# A nanobody against a Gongylonema pulchrum TPR protein

The target is the TPR_REGION domain-containing protein of Gongylonema pulchrum.

Target sequence: MLFDFQDTHLHIAADLEEKGELRAAEEHYLQAGDWKSAVNMYRNAEQWNDAYRIAKQEGGDAAQKQVSVC

Starting nanobody, numbered sequentially along the chain: EVQLVESGGGLVQPGGSLRLSCAASGFTYDIYVTAWFRQAPGKEREGVSGIVSSGGRTYYADSVKGRFTISSDNAKNTVYLQMNSLRPEDTAVYYCARIDGFTKRVFNENYYDYWGKGTLVTVSS

In silico complex, binder last:
Amino acid sequence: MLFDFQDTHLHIAADLEEKGELRAAEEHYLQAGDWKSAVNMYRNAEQWNDAYRIAKQEGGDAAQKQVSVC
Amino acid sequence: EVQLVESGGGLVQPGGSLRLSCAASGFTYDIYVTAWFRQAPGKEREGVSGIVSSGGRTYYADSVKGRFTISSDNAKNTVYLQMNSLRPEDTAVYYCARIDGFTKRVFNENYYDYWGKGTLVTVSS
């Protein structure tokens, strides 16, 4: 059953992000289908290579270019 | 092009009500947070209320709980802030803000990438 799946992963990811466990948080954000939260997380942590990687992987070249504009 | 447009501001007497609207256009991502912030003259901008698209969870600043209600009409891509029992200290420019993605830190204005131009609410005798 997937109706609680997204919300559960989003909250787990947010908690892991608060602890600084970014790779673990990334896995949960992606399981929730929310790649933009993973990008936001890495951007906020100033880990630009990881932000670019996720944006390109999930959103293509346009999304990758947008990462640094914000 | 993405856009947020606020409307519904105006002059109202203490104890009165107003409903603010935030119309969103051009957005394509389905997990996002919409929040209202306000800035009174001479004060820092502060969070007022927020709503999360996933699950529909709502958030309120303590100063507005019980008086303000945030809601959404997804068919119209519009978020509303119903403001009841208005007080002079609610006088401010109200801004609609949005971030694509999820956060539990709804009132951290630095997380928001998209902002409307604001709508003025004046509560005065």
């Amino acid at each position: 059953m997937l109706f609680d799946f997204q919300d559960t992963h989003l909250h787990i990811a947010a908690d892991l992000e608060e602890k600084g466990e970014l790779r673990a948080a990334e896995e949960h954000y992606l399981q929730a289908g929310d790649w933009k939260s993973a990008v936001n997380m890495y951007r906020n942590a100033e880990q630009w290579n990881d932000a670019y990687r996720i944006a390109k992987q999930e959103g293509g070249d346009a999304a990758q270019k947008q990462v640094s504009v914000c | 092009e993405v856009q947020l447009v606020e409307s519904g501001g105006g002059l109202v007497q203490p104890g009165g009500s107003l409903r603010l609207s935030c119309a969103a256009s051009g957005f394509t991502y389905d997990i996002y947070v919409t929040a209202w912030f306000r800035q009174a003259p001479g004060k820092e901008r502060e969070g007022v209320s927020g709503i999360v698209s996933s699950g529909g969870r709502t958030y309120y600043a303590d100063s507005v709980k019980g008086r303000f209600t945030i809601s959404s009409d997804n068919a119209k891509n519009t978020v509303y802030l119903q403001m009841n029992s208005l007080r002079p200290e609610d006088t401010a420019v109200y801004y609609c803000a949005r971030i694509d993605g999820f956060t539990k830190r709804v009132f951290n204005e630095n997380y928001y990438d998209y902002w409307g131009k604001g709508t003025l609410v004046t509560v005065s005798s």

All structures and binding effects described here are computed estimates, which only experiments could confirm.

## CDR2 and the start of CDR3

The first mutant, p.Tyr59Asn in CDR2, is predicted to bind more tightly than the starting design and becomes the baseline. Neither side chain makes steady contact with the target. The nearby binder residue Arg57, however, gains a salt bridge to target Asp7 and packs against target His11. The benefit is probably indirect, with the smaller residue letting its neighbor settle differently.

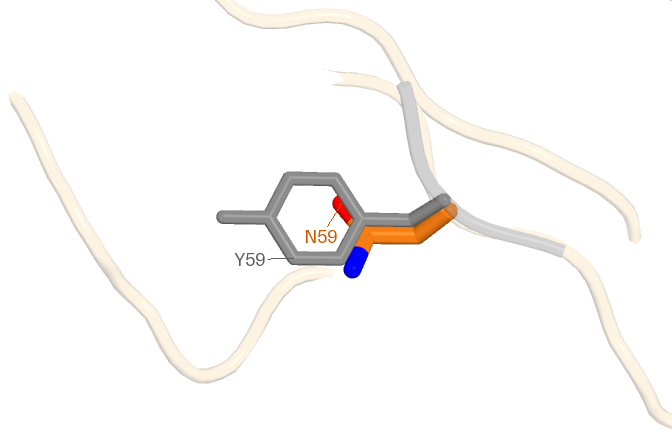
Close-up of p.Tyr59Asn, with the old side chain gray and the new one orange; target residues, blue in these close-ups, are too distant to appear here. Only one of the repeated predictions is pictured each time, with dashes for its possible hydrogen bonds; the description keeps to bonds found in a majority of the models.

The mutant p.Arg57Ile+p.Ile99Arg is disfavored by the calculation. Ile57 packs against target Phe3 and His11 but cannot keep arginine's salt bridge to Asp7 or hydrogen bond to His11. In CDR3, Ile99 rests on target Asn40, whereas Arg99 only grazes Ser37 and Asn40. This pair alone cannot show which change is responsible.

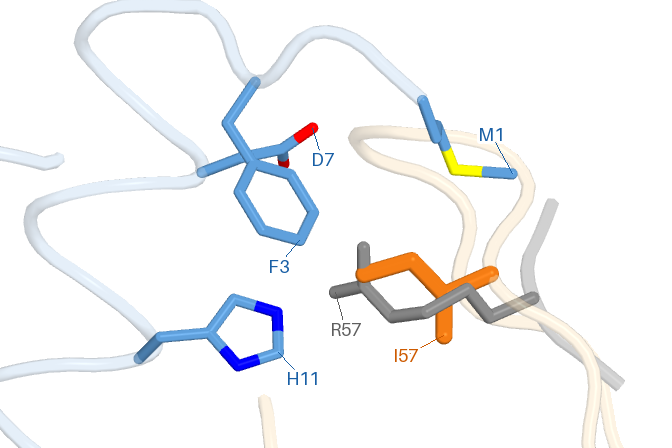
The p.Arg57Ile change with target Met1, Phe3, Asp7 and His11.

With p.Ser54Ala in CDR2, the nanobody is predicted to bind more weakly. Serine donates or accepts hydrogen bonds through its hydroxyl, here with target Gln6, and alanine lacks that group. Binder Ile31 also loses its packing against Gln6, suggesting that the small polar contact helps hold this edge in place.

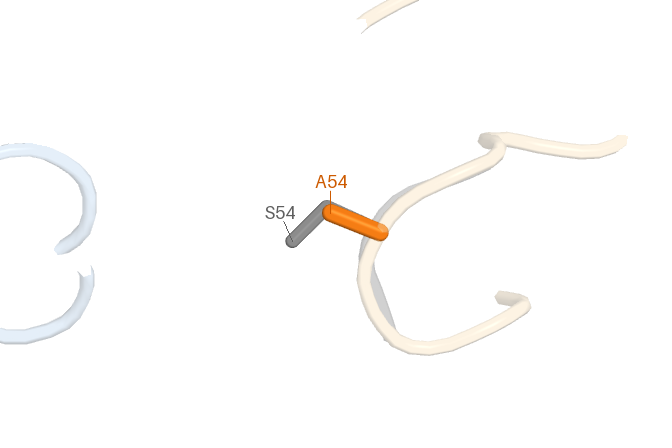
The p.Ser54Ala site, with the earlier binder laid onto the new pose and no target residue near enough to draw.

Made alone, p.Ile99Arg is computed to be unfavorable. Packing on target Asn40 again gives way to a glancing contact, and the salt bridge from binder Asp113 to target Arg43 disappears. A long, charged side chain seems a poor substitute for compact, nonpolar isoleucine, and this change could account for the earlier double mutant's result.

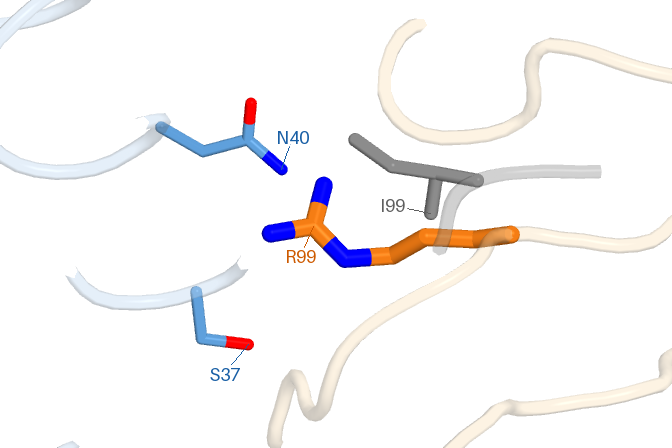
The p.Ile99Arg change with target Ser37 and Asn40.

Combining p.Ser54Ala+p.Ile99Arg also gives weaker predicted binding. Ala54 now packs against target Gln6, though without a hydrogen bond, and Arg99 still makes little contact. The adjacent binder Asp100 loses its packing on target Lys36 and its backbone hydrogen bond to Asn40. Neither change rescues the other.

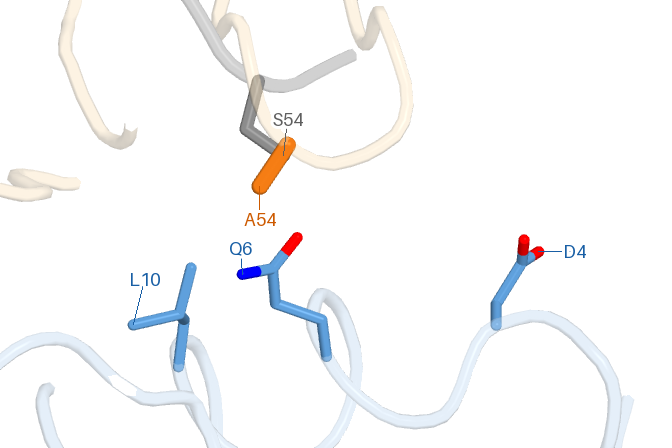
The p.Ser54Ala change with target Asp4, Gln6 and Leu10.

On its own, p.Arg57Ile is computed to be about neutral, and the baseline stays as it is. The salt bridge to target Asp7 and the hydrogen bond to His11 vanish, leaving isoleucine only brushing His11. Binder Ser54 picks up a hydrogen bond to Asp7, which may compensate. Exposed salt bridges often contribute little, because water already solvates both charges well.

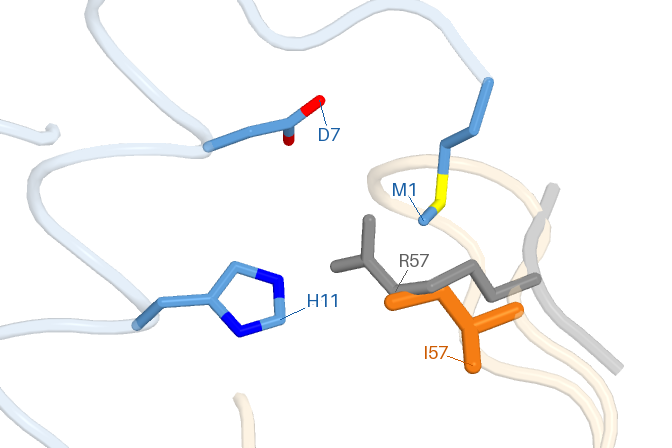
The p.Arg57Ile change with target Met1, Asp7 and His11.

## The target surface from Asp34 to Asn40

The calculation strongly disfavors p.Ile31Asp+p.Asp100Thr, and no reliable binding arrangement emerges. In the baseline, Ile31 of CDR1 packs against target Gln6 and Asp34, while Asp100 of CDR3 forms a salt bridge with target Lys36. The mutant would put a negative charge beside Asp34 and remove the one that complements Lys36. Either could be costly, and their effects cannot be separated.

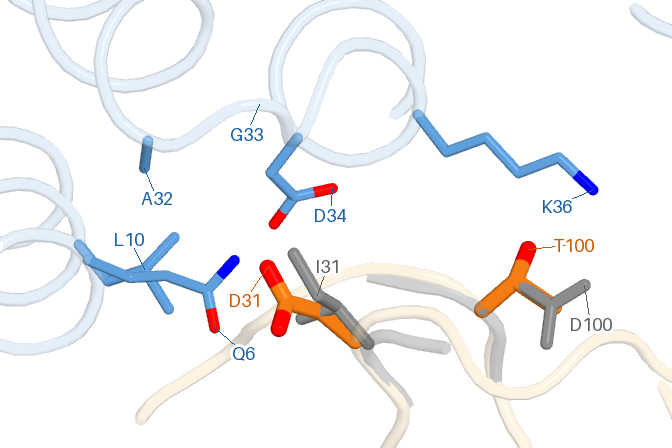
The p.Ile31Asp+p.Asp100Thr mutant laid onto the baseline pose, near target Gln6, Asp34 and Lys36.

For p.Ile99Thr, predicted binding is much weaker, and the model cannot place the nanobody with confidence. Threonine keeps isoleucine's branched shape but is shorter and polar. Taken with the arginine result, this suggests that position 99 needs nonpolar bulk, whether to pack on target Asn40 or to support CDR3 itself.

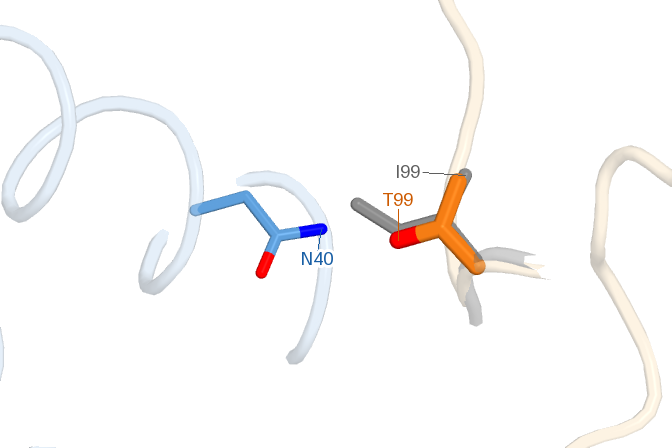
The p.Ile99Thr mutant laid onto the baseline pose, beside target Asn40.

## The helix carrying Asp7 and His11

The CDR2 mutant p.Val52Ser+p.Arg57Ile is computed to be strongly favorable and becomes the baseline, retaining Asn59. Position 52 makes no steady target contact as either valine or serine. Ile57 gives up arginine's polar contacts but packs against target His11, and the backbone of binder Gly55 now hydrogen-bonds to target Asp7 and His11.

Since p.Arg57Ile alone is neutral, the gain appears to require Ser52, perhaps because it lets the loop sit closer to the helix. Whether Ser52 would help without Ile57 is untested.

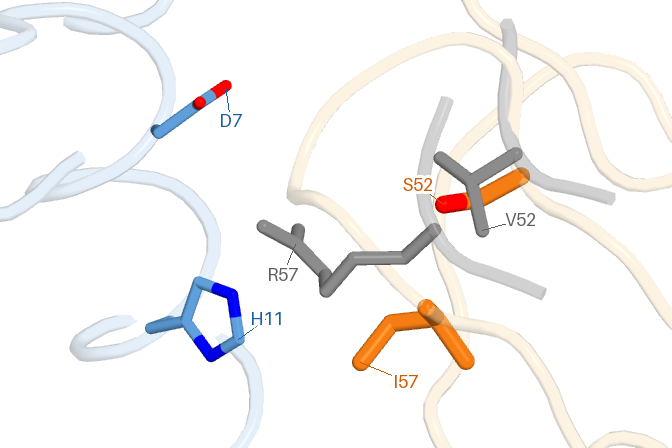
The p.Val52Ser+p.Arg57Ile changes with target Asp7 and His11.

In CDR3, p.Phe102Ile is predicted to bind far more weakly. The phenylalanine ring lies against target Leu10, His11 and Ala14. Isoleucine leaves this patch and packs on the target's Tyr29 as the nanobody shifts. Binder Lys104 gains a salt bridge to target Glu18, but CDR2 loses the Ser54 bond to Gln6 and the Gly55 bond to Asp7. Hydrophobicity alone seems insufficient without the broad, flat ring.

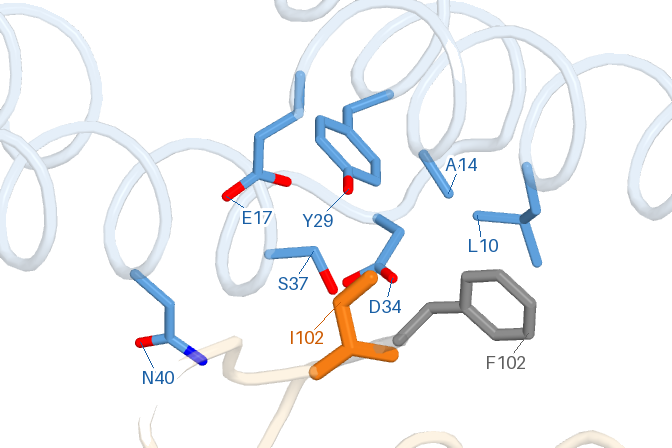
The p.Phe102Ile change with target residues including Leu10, Ala14, Tyr29 and Ser37.

## CDR1 and the middle of CDR3

The CDR1 change p.Tyr29Pro is computed to be highly unfavorable, leaving no dependable model of the complex. The binder's Tyr29 packs along target Asp34, Trp35 and Lys36, hydrogen-bonding to Asp34 and to the backbone of the other two. Proline offers neither the aromatic surface nor the hydroxyl, and it may also distort the loop.

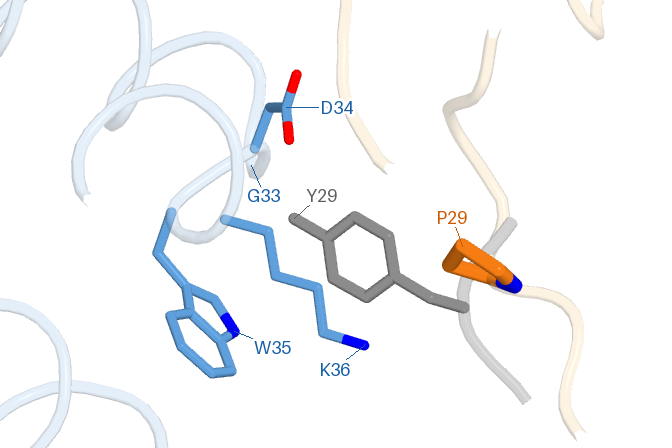
The p.Tyr29Pro change with target Gly33, Asp34, Trp35 and Lys36.

Predicted binding is much weaker for p.Gly101Asp+p.Arg105Tyr, whose placement on the target is uncertain. Binder Gly101 lies just within reach of target Asp34, Ser37 and Asn40, so aspartate could crowd this spot or repel Asp34. Tyrosine cannot reproduce the salt bridge from Arg105 to target Glu18. Both explanations remain possible.

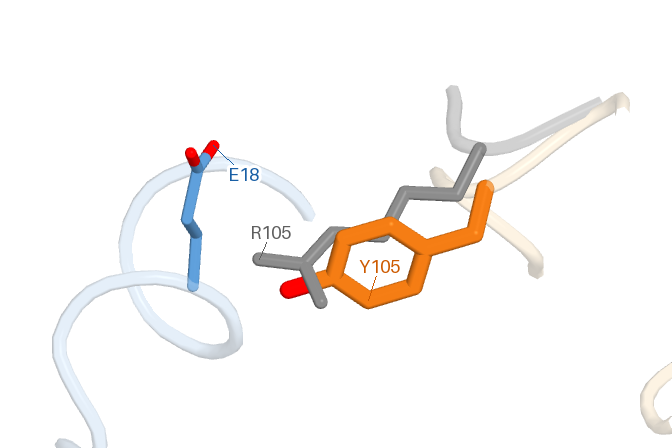
The p.Arg105Tyr change laid onto the baseline pose, beside target Glu18.

The mutant p.Tyr29Met+p.Gly101Arg is heavily disfavored by the calculation and yields no trustworthy pose. Methionine is hydrophobic but cannot replace tyrosine's hydrogen bonds to the target's Asp34 to Lys36 stretch. Arginine adds a long, charged side chain where glycine has none. Neither change is tested singly, so the loss belongs to the pair.

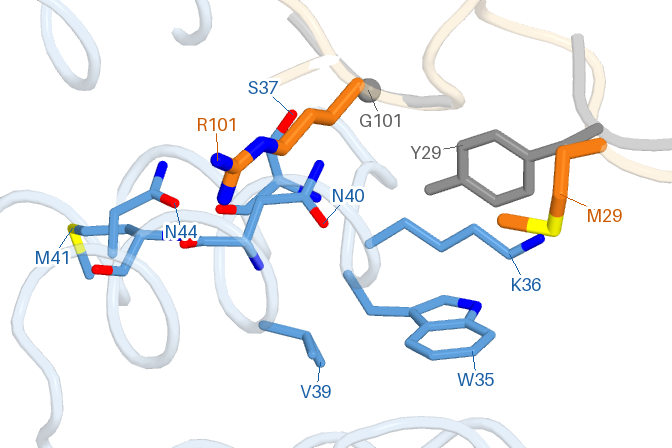
The p.Tyr29Met+p.Gly101Arg mutant laid onto the baseline pose, near target Trp35, Lys36, Ser37 and Asn40.

## The Leu10, His11 and Ala14 patch and its flanks

With p.Phe102His+p.Tyr111Asp, both in CDR3, the nanobody is predicted to bind much more weakly. His102 makes backbone hydrogen bonds to target Ser37 and Asn40 but loses the packing on Leu10, His11 and Ala14. Tyr111 rests against target Asn44, whereas Asp111 hardly reaches Arg43 or Asn44. The nanobody moves, and its Ser54 and Gly55 lose their hydrogen bonds to the target.

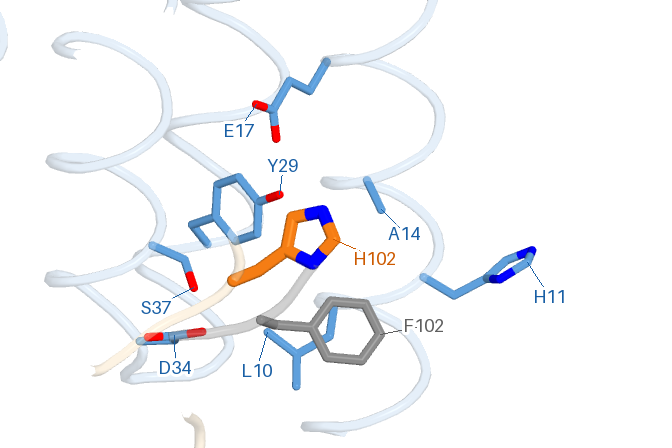
The p.Phe102His change with target residues including Leu10, His11, Ala14 and Ser37.

The calculation also strongly disfavors p.Gly101Asn+p.Phe102Trp, finding no convincing way to dock it. Tryptophan is aromatic but may be too large for the surface formed by target Leu10, His11 and Ala14. Asparagine could instead crowd target Ser37 and Asn40, or restrict a backbone shape that glycine permits. Tryptophan therefore cannot be judged separately.

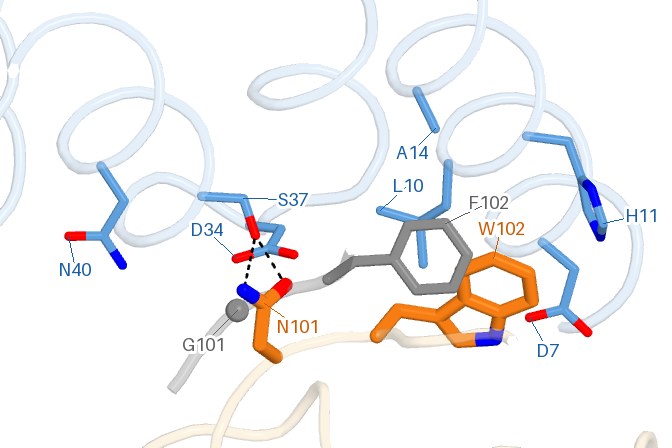
The p.Gly101Asn+p.Phe102Trp changes with target residues including Leu10, His11, Ala14, Ser37 and Asn40.

The single change p.Phe102His is computed to be very unfavorable. Packing on target Leu10, His11 and Ala14 is lost and the pose shifts, so histidine can cause a large loss without Asp111. Its ring is smaller and more polar than phenylalanine's. Together with the isoleucine result, this suggests that the patch needs a side chain that is both flat and nonpolar.

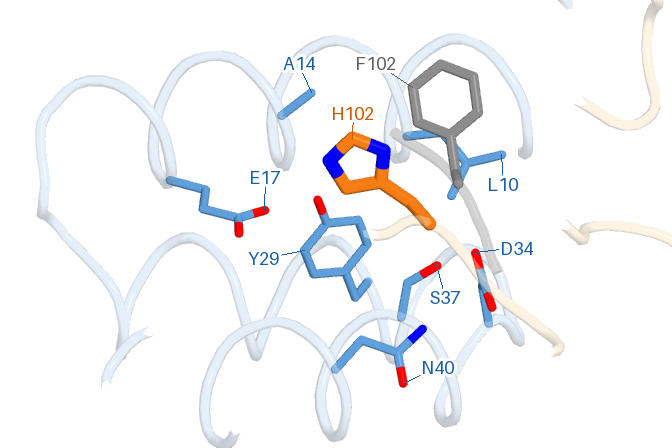
The p.Phe102His change with target residues including Leu10, Ala14, Tyr29 and Asn40.

Back in CDR2, p.Gly55Met is predicted to bind more weakly. Methionine packs against target Asp7 and His11, but the backbone hydrogen bonds that glycine makes to them are gone. Binder Ile57 and Phe102 both lose their packing on His11, and Ser54 switches from target Gln6 to Asp7. The added side chain probably prevents the close approach that glycine allows.

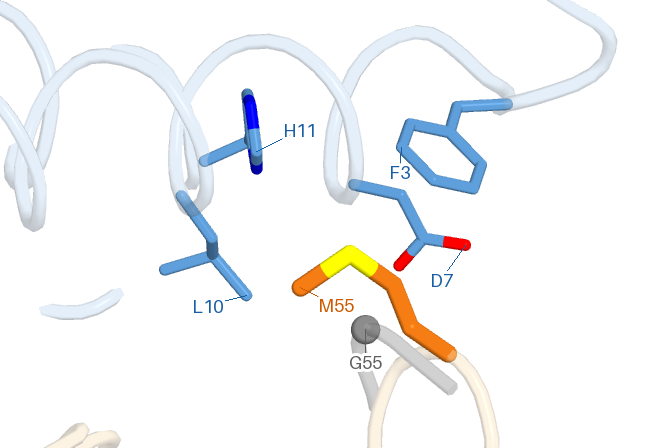
The p.Gly55Met change with target Phe3, Asp7, Leu10 and His11.

The mutant p.Ser54Gly+p.Tyr111Ser is computed to be markedly unfavorable. Neither smaller residue keeps steady contact, so the hydrogen bond to target Gln6 and the packing on target Asn44 both disappear. The nanobody shifts, also losing the Gly55 hydrogen bonds and the Ile57 contact with target His11. The first loss echoes p.Ser54Ala, but each change's share is unknown.

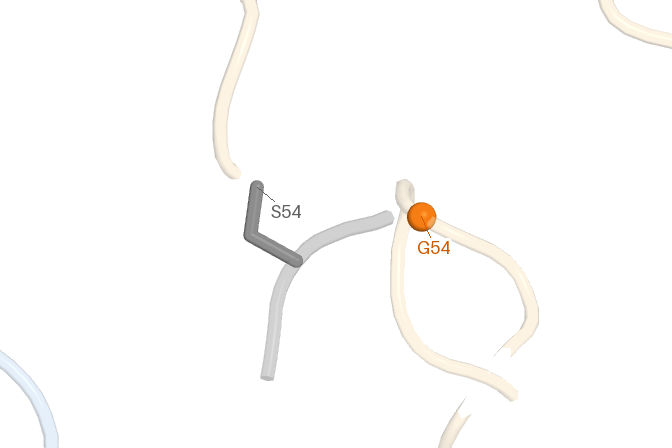
The p.Ser54Gly site, with the earlier binder laid onto the new pose and no target residue near enough to draw.

Predicted binding is far weaker with p.Phe102Leu+p.Tyr111Leu. Leu102 makes backbone hydrogen bonds to target Ser37 and Asn40 without packing on Leu10, His11 or Ala14, and Leu111 only skims target Arg43 and Asn44. The shifted pose resembles those of the isoleucine and histidine mutants at position 102, although the change at 111 may contribute too.

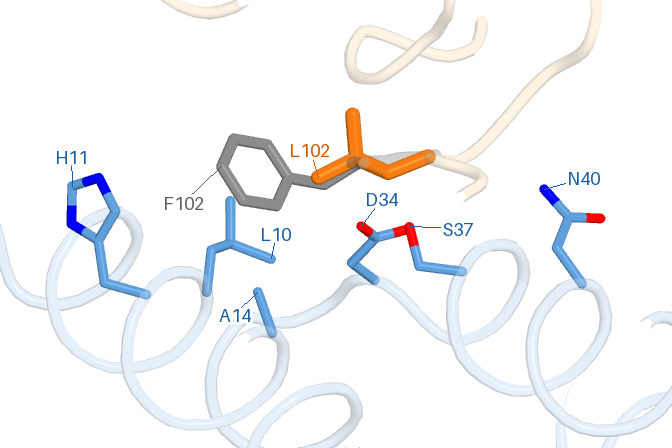
The p.Phe102Leu change with target residues including Leu10, His11, Ala14 and Ser37.

## The interface as a whole

The best design overall is p.Val52Ser+p.Arg57Ile+p.Tyr59Asn. It is predicted to bind much more tightly than the starting nanobody, with a confidently modelled interface.

Final sequence: EVQLVESGGGLVQPGGSLRLSCAASGFTYDIYVTAWFRQAPGKEREGVSGISSSGGITNYADSVKGRFTISSDNAKNTVYLQMNSLRPEDTAVYYCARIDGFTKRVFNENYYDYWGKGTLVTVSS

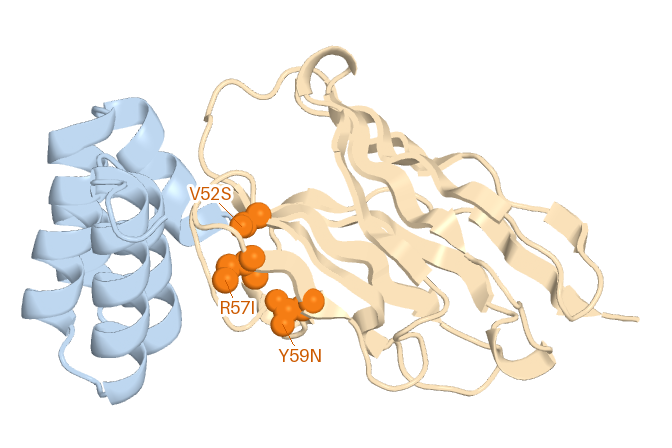
The final complex, with the target pale blue, the binder pale orange and the side chains that differ from the start as orange spheres.

The predictions favor a binder that keeps its nonpolar and aromatic contacts: Phe102 on target Leu10, His11 and Ala14, Ile99 on target Asn40, and the binder's Tyr29 along target Asp34 to Lys36. Ile31 against target Gln6 and Asp34, and Tyr111 against target Asn44, also remain, though they are changed only in pairs.

Complementary charges surround these contacts in the model. Binder Asp100 and Asp113 meet target Lys36 and Arg43, while binder Lys104 and Arg105 meet target Asp15 and Glu18. Their individual contributions are not established.

In CDR2, the predictions favor a hydroxyl at 54 for target Gln6 and glycine at 55, whose backbone reaches target Asp7 and His11. They also favor Ser52 together with Ile57, and Asn59, even though positions 52 and 59 make no steady contact with the target.

The calculations argue against polar or charged residues at 99, smaller or more polar replacements for Phe102, proline at 29, bulk at 55 and loss of the Ser54 hydroxyl. Gly101 is safest kept, since every mutant that replaces it is strongly disfavored, though always alongside another change.